# Designing a helical minibinder for a site of mixed polarity

A protein surface that mixes small hydrophobic side chains with charged ones poses a problem of balance. A binder must cover the nonpolar atoms closely while compensating any polar group that it deprives of water. The site in this case, a helix and its adjoining loop, belonged to a winged helix-turn-helix transcriptional regulator from Phenylobacterium conjunctum.

The target sequence, possibly a single domain of that protein, was: MVITMDEQEISLSSTAAFLCASLAEGSRVLGVDPVSTLIILSAMQETDARPRSASALSRQLGLARETARRRVQDLRKAGFLAPPSSDEDGLELIERAEIAALSVMLADLAIQHARTFDGGRPVVDGPAQDTSF

The starting design was an 88-residue minibinder: MELEELMEEAEELYDEARELYEEVEKSKDPEAVRQGRIIFSAASSSFGRIKREVEEGEEPEEELIEALRMAIRILRFVNRFLRRLLNQ

This is the structural model for those sequences.
């Protein structure tokens, strides 16, 4: 009965590899630490999911509010985030080549990650399985 | 069919990206060239991998179609970026 768990562990392992690669490669390409990389990834989300302020970012990522504010400020100074316009809705990415390349790399990693599920359909060991063949 | 149509569209977009990058190089703006090289290199690597997968044909057609749709989105984004560099 352990084989079914091994198939689940394969999927979890490939997911962990995707997350590790995304953070490691993202941090290297961006030249920032992993927490700052997460902030940039949060700002890359679709409009509905994107945090609108450092406070919202703090809640989404589980960061202390002052940590989120400081890191956002650092990223603005580094030219990854636009300065606030007329309000706190200033968690807007500046389109830099490093962020653009990160987007391309993430899309490529996501395609490869999706492939690890399509070829490894889990073997169903449920009571409905007929092994008398 | 759909796979062939998507590949043709992706190749057209890639050819456009190459032409735009060549124009960026002609600009002799060091920062624009630096940025253009970064984004075009990433696009070339990603599309090259996808083209190989389609040519090998070992994956289910549905997966290749989704990969090509993603490649098209990527290349449109890359082309927009490169055009922005030329307008600076």
């Amino acid at each position: 009965m352990v084989i079914t768990m091994d198939e689940q562990e394969i999927s979890l392992s490939s997911t962990a590899a995707f997350l590790c690669a995304s953070l490691a490669e993202g941090s290297r390409v961006l030249g920032v630490d992993p927490v700052s990389t997460l902030i940039i990834l949060s700002a890359m989300q679709e409009t509905d999911a994107r945090p609108r302020s450092a406070s919202a970012l703090s809640r989404q990522l589980g960061l202390a509010r002052e940590t989120a504010r400081r890191r956002v400020q650092d990223l603005r100074k580094a030219g990854f985030l636009a300065p606030p316009s007329s309000d706190e809705d200033g968690l807007e990415l500046i389109e830099r080549a490093e962020i653009a390349a990160l987007s391309v790399m993430l899309a490529d990693l996501a395609i490869q990650h999706a492939r690890t599920f399509d070829g490894g359909r889990p073997v169903v060991d449920g009571p409905a399985q007929d092994t008398s063949f | 069919m759909e796979l062939e149509e998507l590949m043709e569209e992706a190749e057209e977009l890639y050819d456009e990206a190459r032409e735009l990058y060549e124009e960026v190089e002609k600009s002799k703006d060091p920062e624009a060239v630096r940025q253009g090289r970064i984004i075009f290199s990433a696009a070339s690597s990603s599309f090259g991998r996808i083209k190989r997968e389609v040519e090998e044909g070992e994956e289910p057609e549905e997966e290749l179609i989704e990969a090509l749709r993603m490649a098209i989105r990527i290349l449109r984004f890359v082309n927009r970026f490169l055009r922005r560099l030329l307008n600076q």

Binder helices 2 and 3 lay against the target's nonpolar A97, A100, A101, V104, A107 and I111, among and around which stood the charged E95, R96, E98, D108 and R115. Every residue numbered 95 or higher below belongs to the target, and the rest belong to the binder. Each variant was made from the best design so far, the incumbent, and compared with it. All structures and changes in binding were predicted by computation, and none was measured.

## 1. E59->D

Binder E59 sat in a loop and only grazed target R115. Adding E59->D was predicted to make binding no different, and the starting design remained the incumbent. The shorter aspartate kept both the negative charge and the marginal contact, which suggested that reach mattered little here.

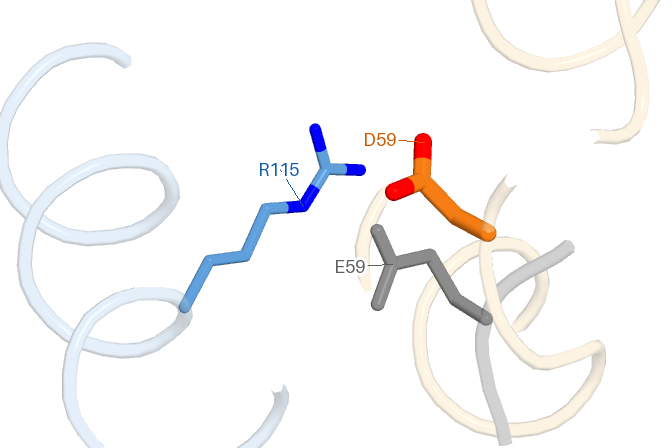
E59->D is shown beside target R115, with the old side chain gray, the new one orange and target residues blue. Throughout, dashed lines are the polar contacts of just the one model drawn; a bond that most other predictions lack is treated as absent in the text.

## 2. I74->F

I74, on binder helix 3, rested against target V104. Given I74->F, the binder was expected to bind worse, and the mutation was dropped. No reliable bound arrangement emerged. An aromatic ring may have been too bulky for the space, although the structure was too uncertain to establish this.

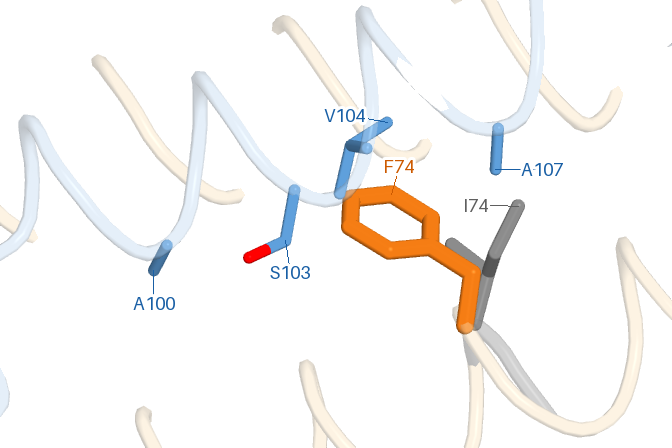
The I74->F variant is laid onto the earlier design's pose, with target A100, S103, V104 and A107.

## 3. R84->F

Near the end of helix 3, binder R84 formed a salt bridge with target E95. The main point about R84->F was that it weakened the predicted interaction, so arginine stayed. The variant could not be placed on the target with confidence. Phenylalanine offers no charge to pair with a carboxylate, making loss of the bridge a plausible cause.

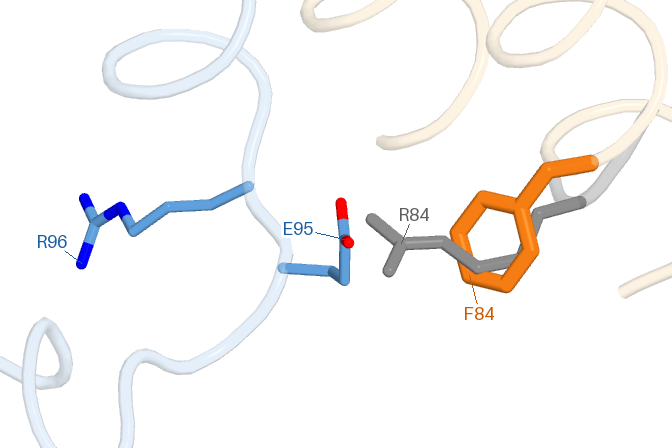
R84->F is shown with target E95 and R96.

## 4. F81->M

The ring of binder F81, on helix 3, lay across target E95, R96, A97 and A100, where loop meets helix. In the case of F81->M, computed binding suffered, and the incumbent stood. The position of the bound variant was uncertain. Methionine is also hydrophobic, but its flexible chain probably could not replace a broad, rigid face.

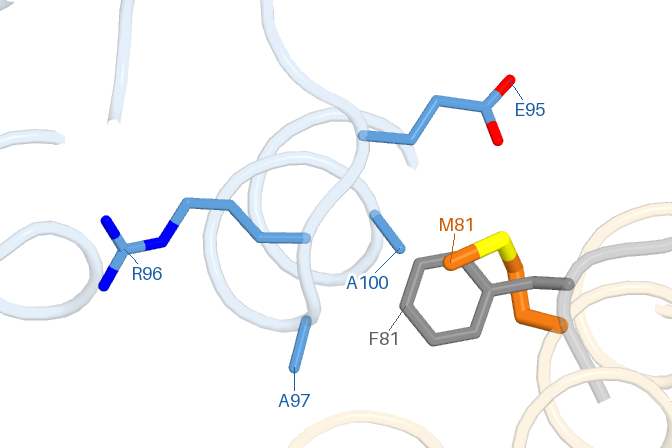
F81->M is shown with target E95, R96, A97 and A100.

## 5. E59->R

This mutation reversed the charge of binder E59, the loop residue at the fringe of target R115. With E59->R, the modelled grip on the target was about the same, and glutamate was retained. The new arginine lay against R115 despite their like charges. Added contact may have offset the repulsion, or water may have screened it.

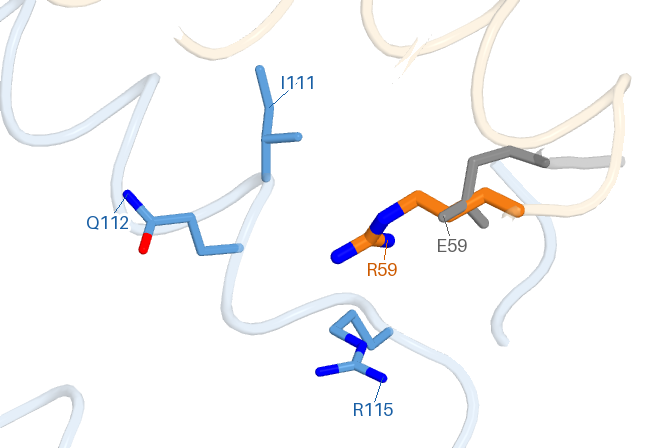
E59->R is shown with target I111, Q112 and R115.

## 6. I38->L

I38, on binder helix 2, made nonpolar contact with target A97. With I38->L installed, the design was predicted to be an equivalent binder and was not adopted. Leucine reached E98 and A101 as well as A97. Either isomer apparently served, and touching more of the target brought no advantage in itself.

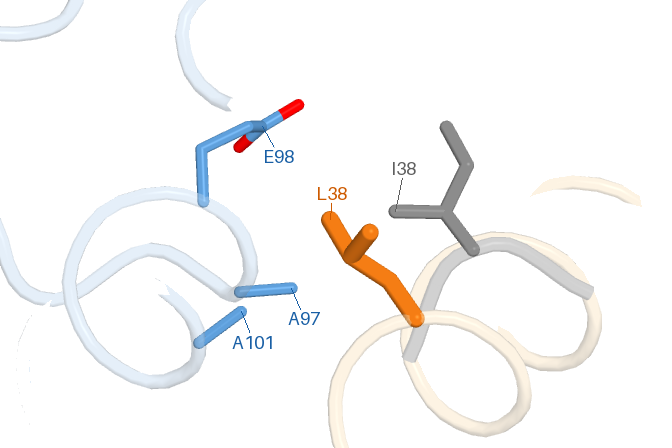
I38->L is shown with target A97, E98 and A101.

## 7. A43->S + F81->N

Binder A43, on helix 2, brushed target V104, while F81 covered E95, R96, A97 and A100. Adding A43->S + F81->N was expected to weaken binding, and neither was kept. The complex had no dependable geometry. Loss of the ring would fit the earlier methionine result, but the serine's share could not be separated.

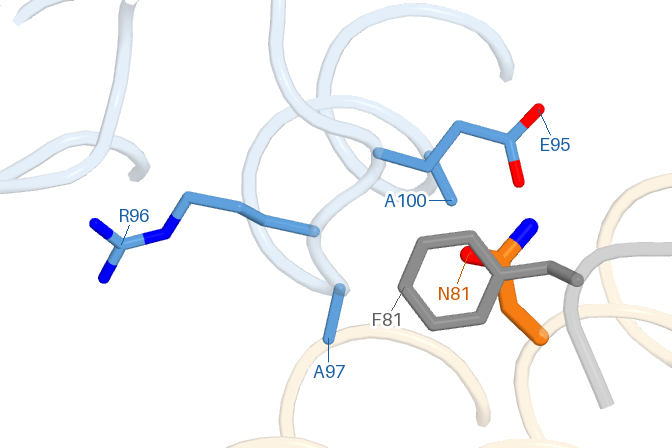
F81->N is shown with target E95, R96, A97 and A100.

## 8. R49->K

Binder R49, on helix 2, pressed against target D108 and Q112. It formed a salt bridge with D108 but also lay near the positive R115. Given R49->K, the design was predicted to bind better, and it became the incumbent.

Lysine only skimmed D108 and Q112, giving up both the bridge and the close approach to R115. Elsewhere, binder Q35 gained a hydrogen bond to the backbone of target A97. Relief of repulsion, together with a small resettling of the helix, may have outweighed the lost ion pair.

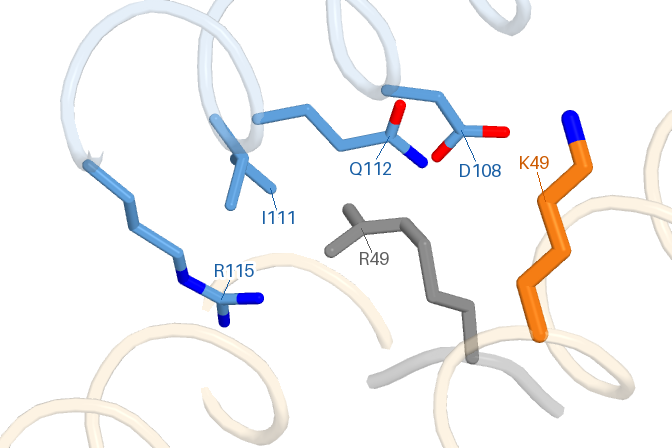
R49->K is shown with target D108, I111, Q112 and R115.

## 9. I74->N

In the new incumbent, binder I74 touched target V104 and A107. The finding for I74->N was that it left the predicted interaction about unchanged, so isoleucine stayed. Asparagine still met V104 but no longer A107. The position evidently tolerated a polar side chain of similar size.

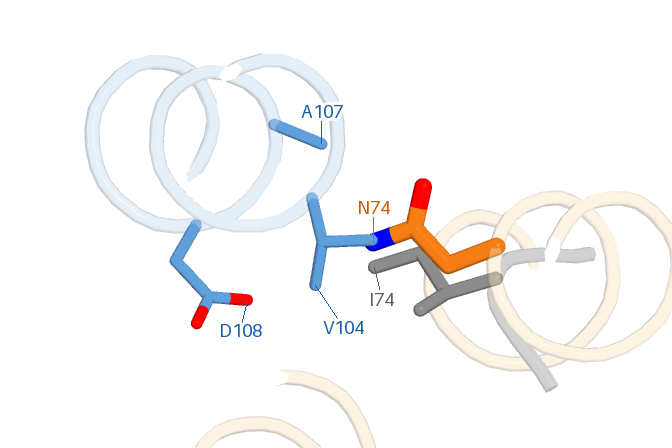
I74->N is shown with target V104, A107 and D108.

## 10. E53->T

Binder E53, on helix 2, formed a salt bridge with target R115. As for E53->T, predicted binding suffered, and the mutation was discarded. Threonine touched R115 and hydrogen-bonded to it, but the bridge from binder E63 to the same arginine also disappeared. A neutral hydrogen bond was probably poor compensation for the lost charge pairing.

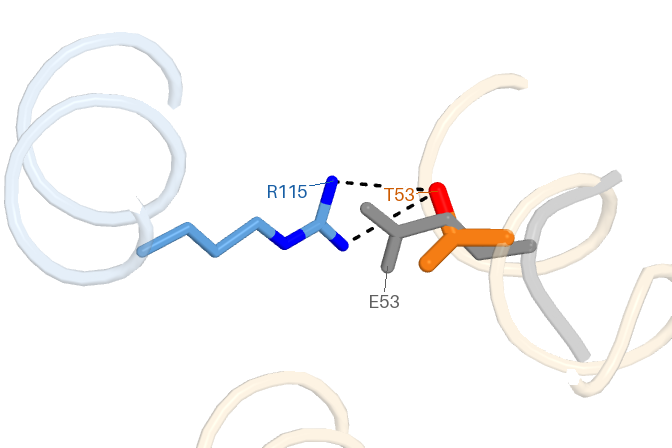
E53->T is shown with target R115.

## 11. R73->H

Binder R73, on helix 3, had no persistent contact with the target. With R73->H, the binder was predicted to grip worse, and arginine was retained. Histidine made no lasting contact either, so the contacts did not explain this result.

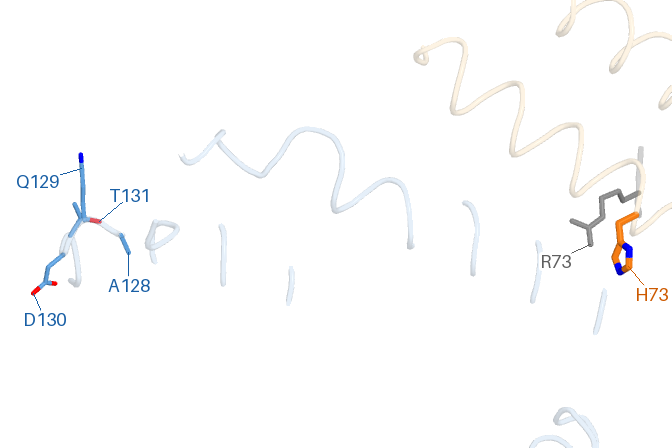
R73->H is shown with target A128, Q129, D130 and T131.

## 12. Q35->N

Binder Q35, on helix 2, lay against target A97 and hydrogen-bonded to its backbone. With Q35->N installed, the design was computed to be a far inferior binder and was rejected. No trustworthy binding mode was found. Asparagine carries the same amide on a chain one methylene shorter, and it may have failed to reach a backbone group that had little freedom to move toward it.

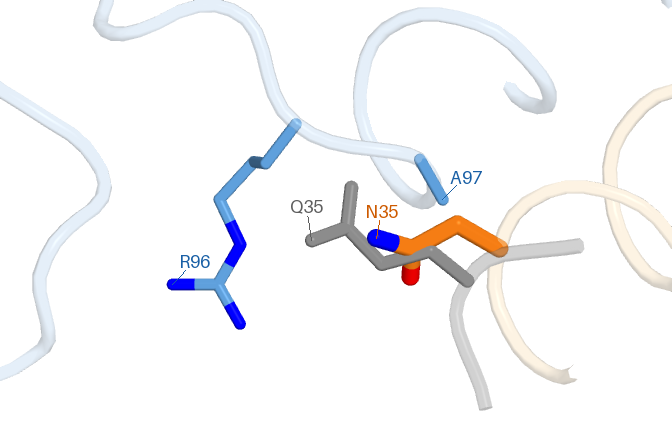
Q35->N is shown with target R96 and A97.

## 13. A32->I + E63->D

Binder A32, on helix 2, made no regular contact with the target, whereas E63, on helix 3, formed a salt bridge with R115. Adding A32->I + E63->D was predicted to tighten binding, and both mutations entered the incumbent.

I32 likewise had no consistent partner on the target. D63 lay against R115 without the bridge and sat near the like charge of target D118. These contacts offered no clear reason for the gain, and neither mutation could be credited alone.

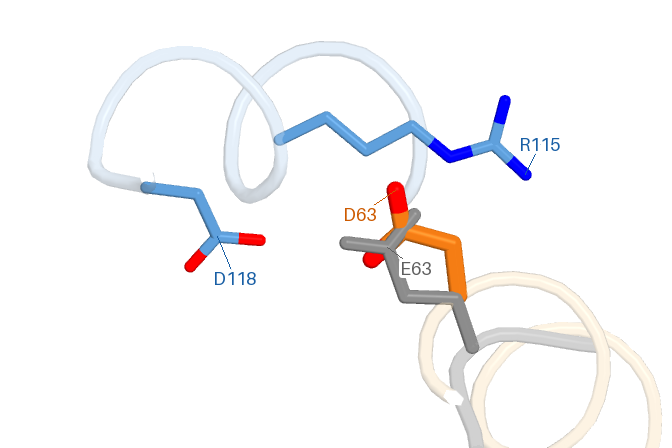
E63->D is shown with target R115 and D118.

## 14. A67->E + F77->H

On binder helix 3, A67 lightly touched target I111 and R115, and F77 covered A100 and V104. Given A67->E + F77->H, the design was expected to bind far worse, and the pair was dropped.

E67 met I111 and formed a salt bridge with R115, but H77 only grazed E95 and A100, and binder I74 lost contact with A107. The smaller, more polar histidine may have left the hydrophobic patch poorly covered, although the glutamate could also have contributed.

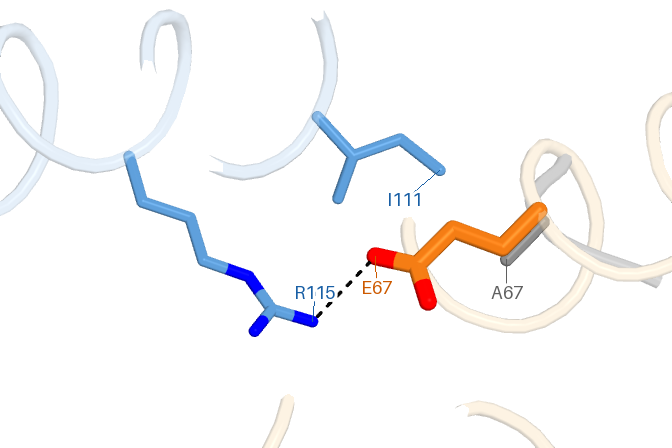
A67->E is shown with target I111 and R115, with the old binder laid onto the new pose.

## 15. M70->N

Binder M70, on helix 3, rested on target A107 and I111. In the case of M70->N, predicted binding improved, and the variant became the incumbent. Asparagine kept the contact with I111 and added a hydrogen bond to target D108. Its amide probably suited this boundary between nonpolar and acidic surface, since it could donate a hydrogen bond where methionine could not.

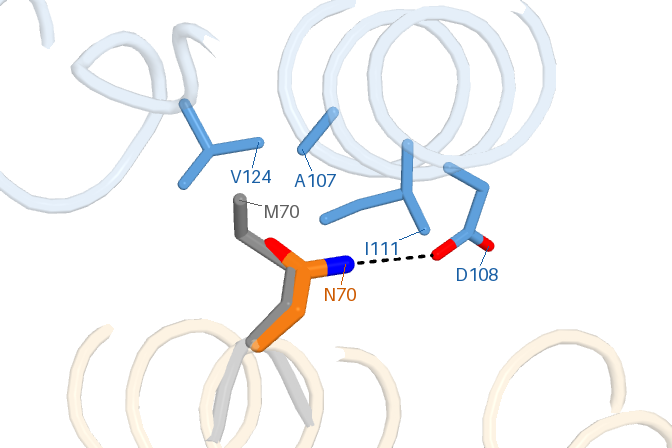
M70->N is shown with target A107, D108, I111 and V124, with the old binder laid onto the new pose.

## 16. I74->N

Binder I74 still touched target V104 and A107, but now had N70 one helical turn away. With I74->N, this binder was predicted to grip better, and the mutation was carried forward. N74 stayed against V104 and hydrogen-bonded to D108, while N70 gained contact with A107.

The same mutation had been neutral in variant 9, where that bond was absent. Of the intervening changes, the neighboring N70 seemed the likeliest to have helped N74 reach D108. The value of a side chain depended on its surroundings.

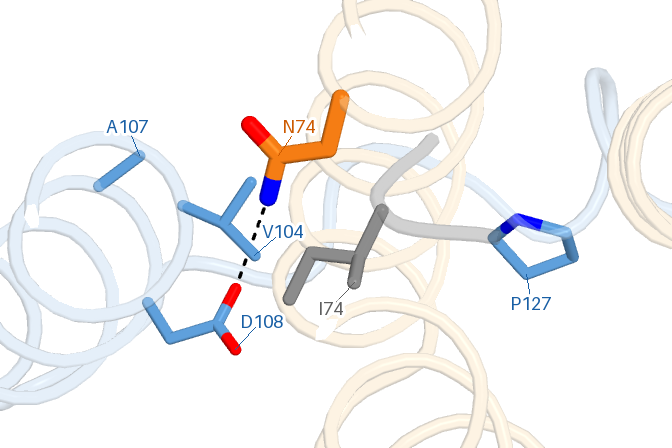
I74->N is shown with target V104, A107, D108 and P127.

## 17. I39->V + N87->A

Binder I39, on helix 2, contacted target A100, while N87, on helix 3, had no stable partner on the target. With I39->V + N87->A installed, the design was modelled as an equivalent binder, and the incumbent stood. Valine touched A97 instead, and A87 remained uninvolved. One small nonpolar contact had seemingly replaced another.

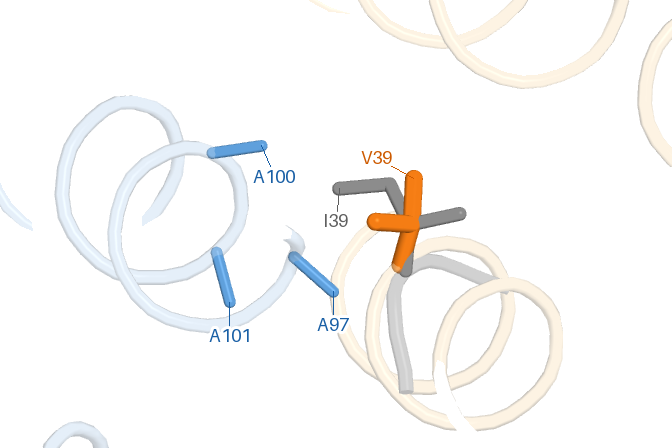
I39->V is shown with target A97, A100 and A101.

## 18. A67->T

Binder A67 lay just within reach of target I111 and R115. Adding A67->T was predicted to leave binding about the same, so alanine stayed. Threonine formed a hydrogen bond with R115, but this may only have repaid the cost of taking both groups away from water.

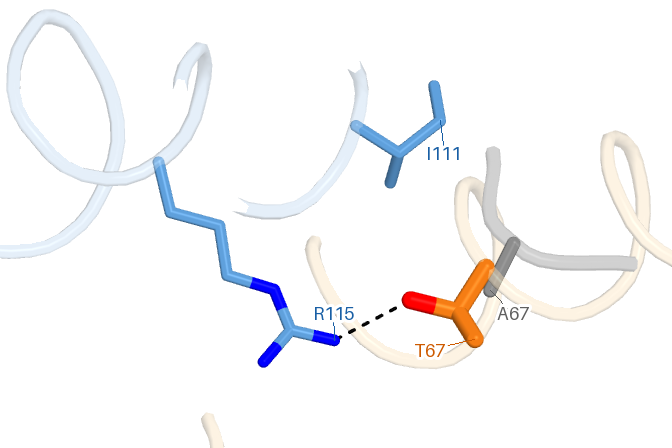
A67->T is shown with target I111 and R115.

## 19. N70->T

Binder N70 touched target A107 and I111 and hydrogen-bonded to D108. Given N70->T, the design was expected to bind worse, and asparagine was kept. Threonine preserved the nonpolar contacts but made no bond to D108, and binder N74 lost its bond as well. This supported the inference that the asparagines worked together.

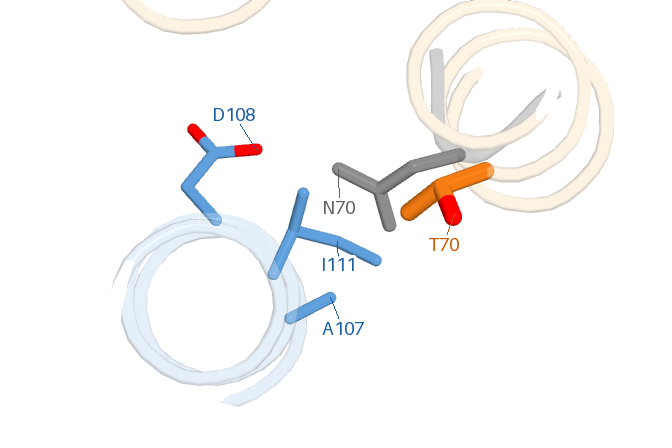
N70->T is shown with target A107, D108 and I111.

## The final design and the demands of the site

The best design was variant 16, which carried A32->I + R49->K + E63->D + M70->N + I74->N. It was predicted to bind far better than the starting design, and its interface was modelled with confidence.

Its sequence was: MELEELMEEAEELYDEARELYEEVEKSKDPEIVRQGRIIFSAASSSFGKIKREVEEGEEPEEDLIEALRNAIRNLRFVNRFLRRLLNQ

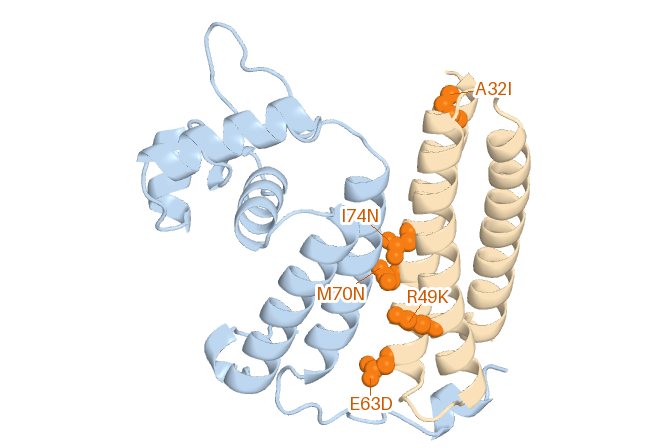
The whole final complex is shown with the target pale blue, the binder pale orange and the side chains that differ from the start as orange spheres.

Around target A97, A100 and V104, the predictions favored nonpolar cover, with an aromatic ring at binder position 81 and, less certainly, at 77. Aliphatic residues at 38, 39 and 42 completed this face, and 38 and 39 tolerated conservative changes. Long polar side chains were preferred alongside them, with Q35 reaching the backbone of target A97 and R84 pairing with E95. Binder R34 paired with E98 but was never varied.

At target D108, the predictions favored compact, neutral hydrogen-bond donors, namely asparagines at binder positions 70 and 74, joined in the final model by S46. Near target R115, they favored glutamate at 53 and lysine over arginine at 49. Binder E59 also bridged to R115 in the final model, although earlier substitutions there had been neutral. I32 and D63 were supported only as a pair, and R73 was preferred to histidine for no visible reason.

The changes to avoid, on these predictions, were shortening Q35, placing a bulky ring at 74, removing the ring at 81, taking the charge from E53 or R84, and replacing N70 with a side chain that kept its nonpolar contacts but no longer engaged target D108.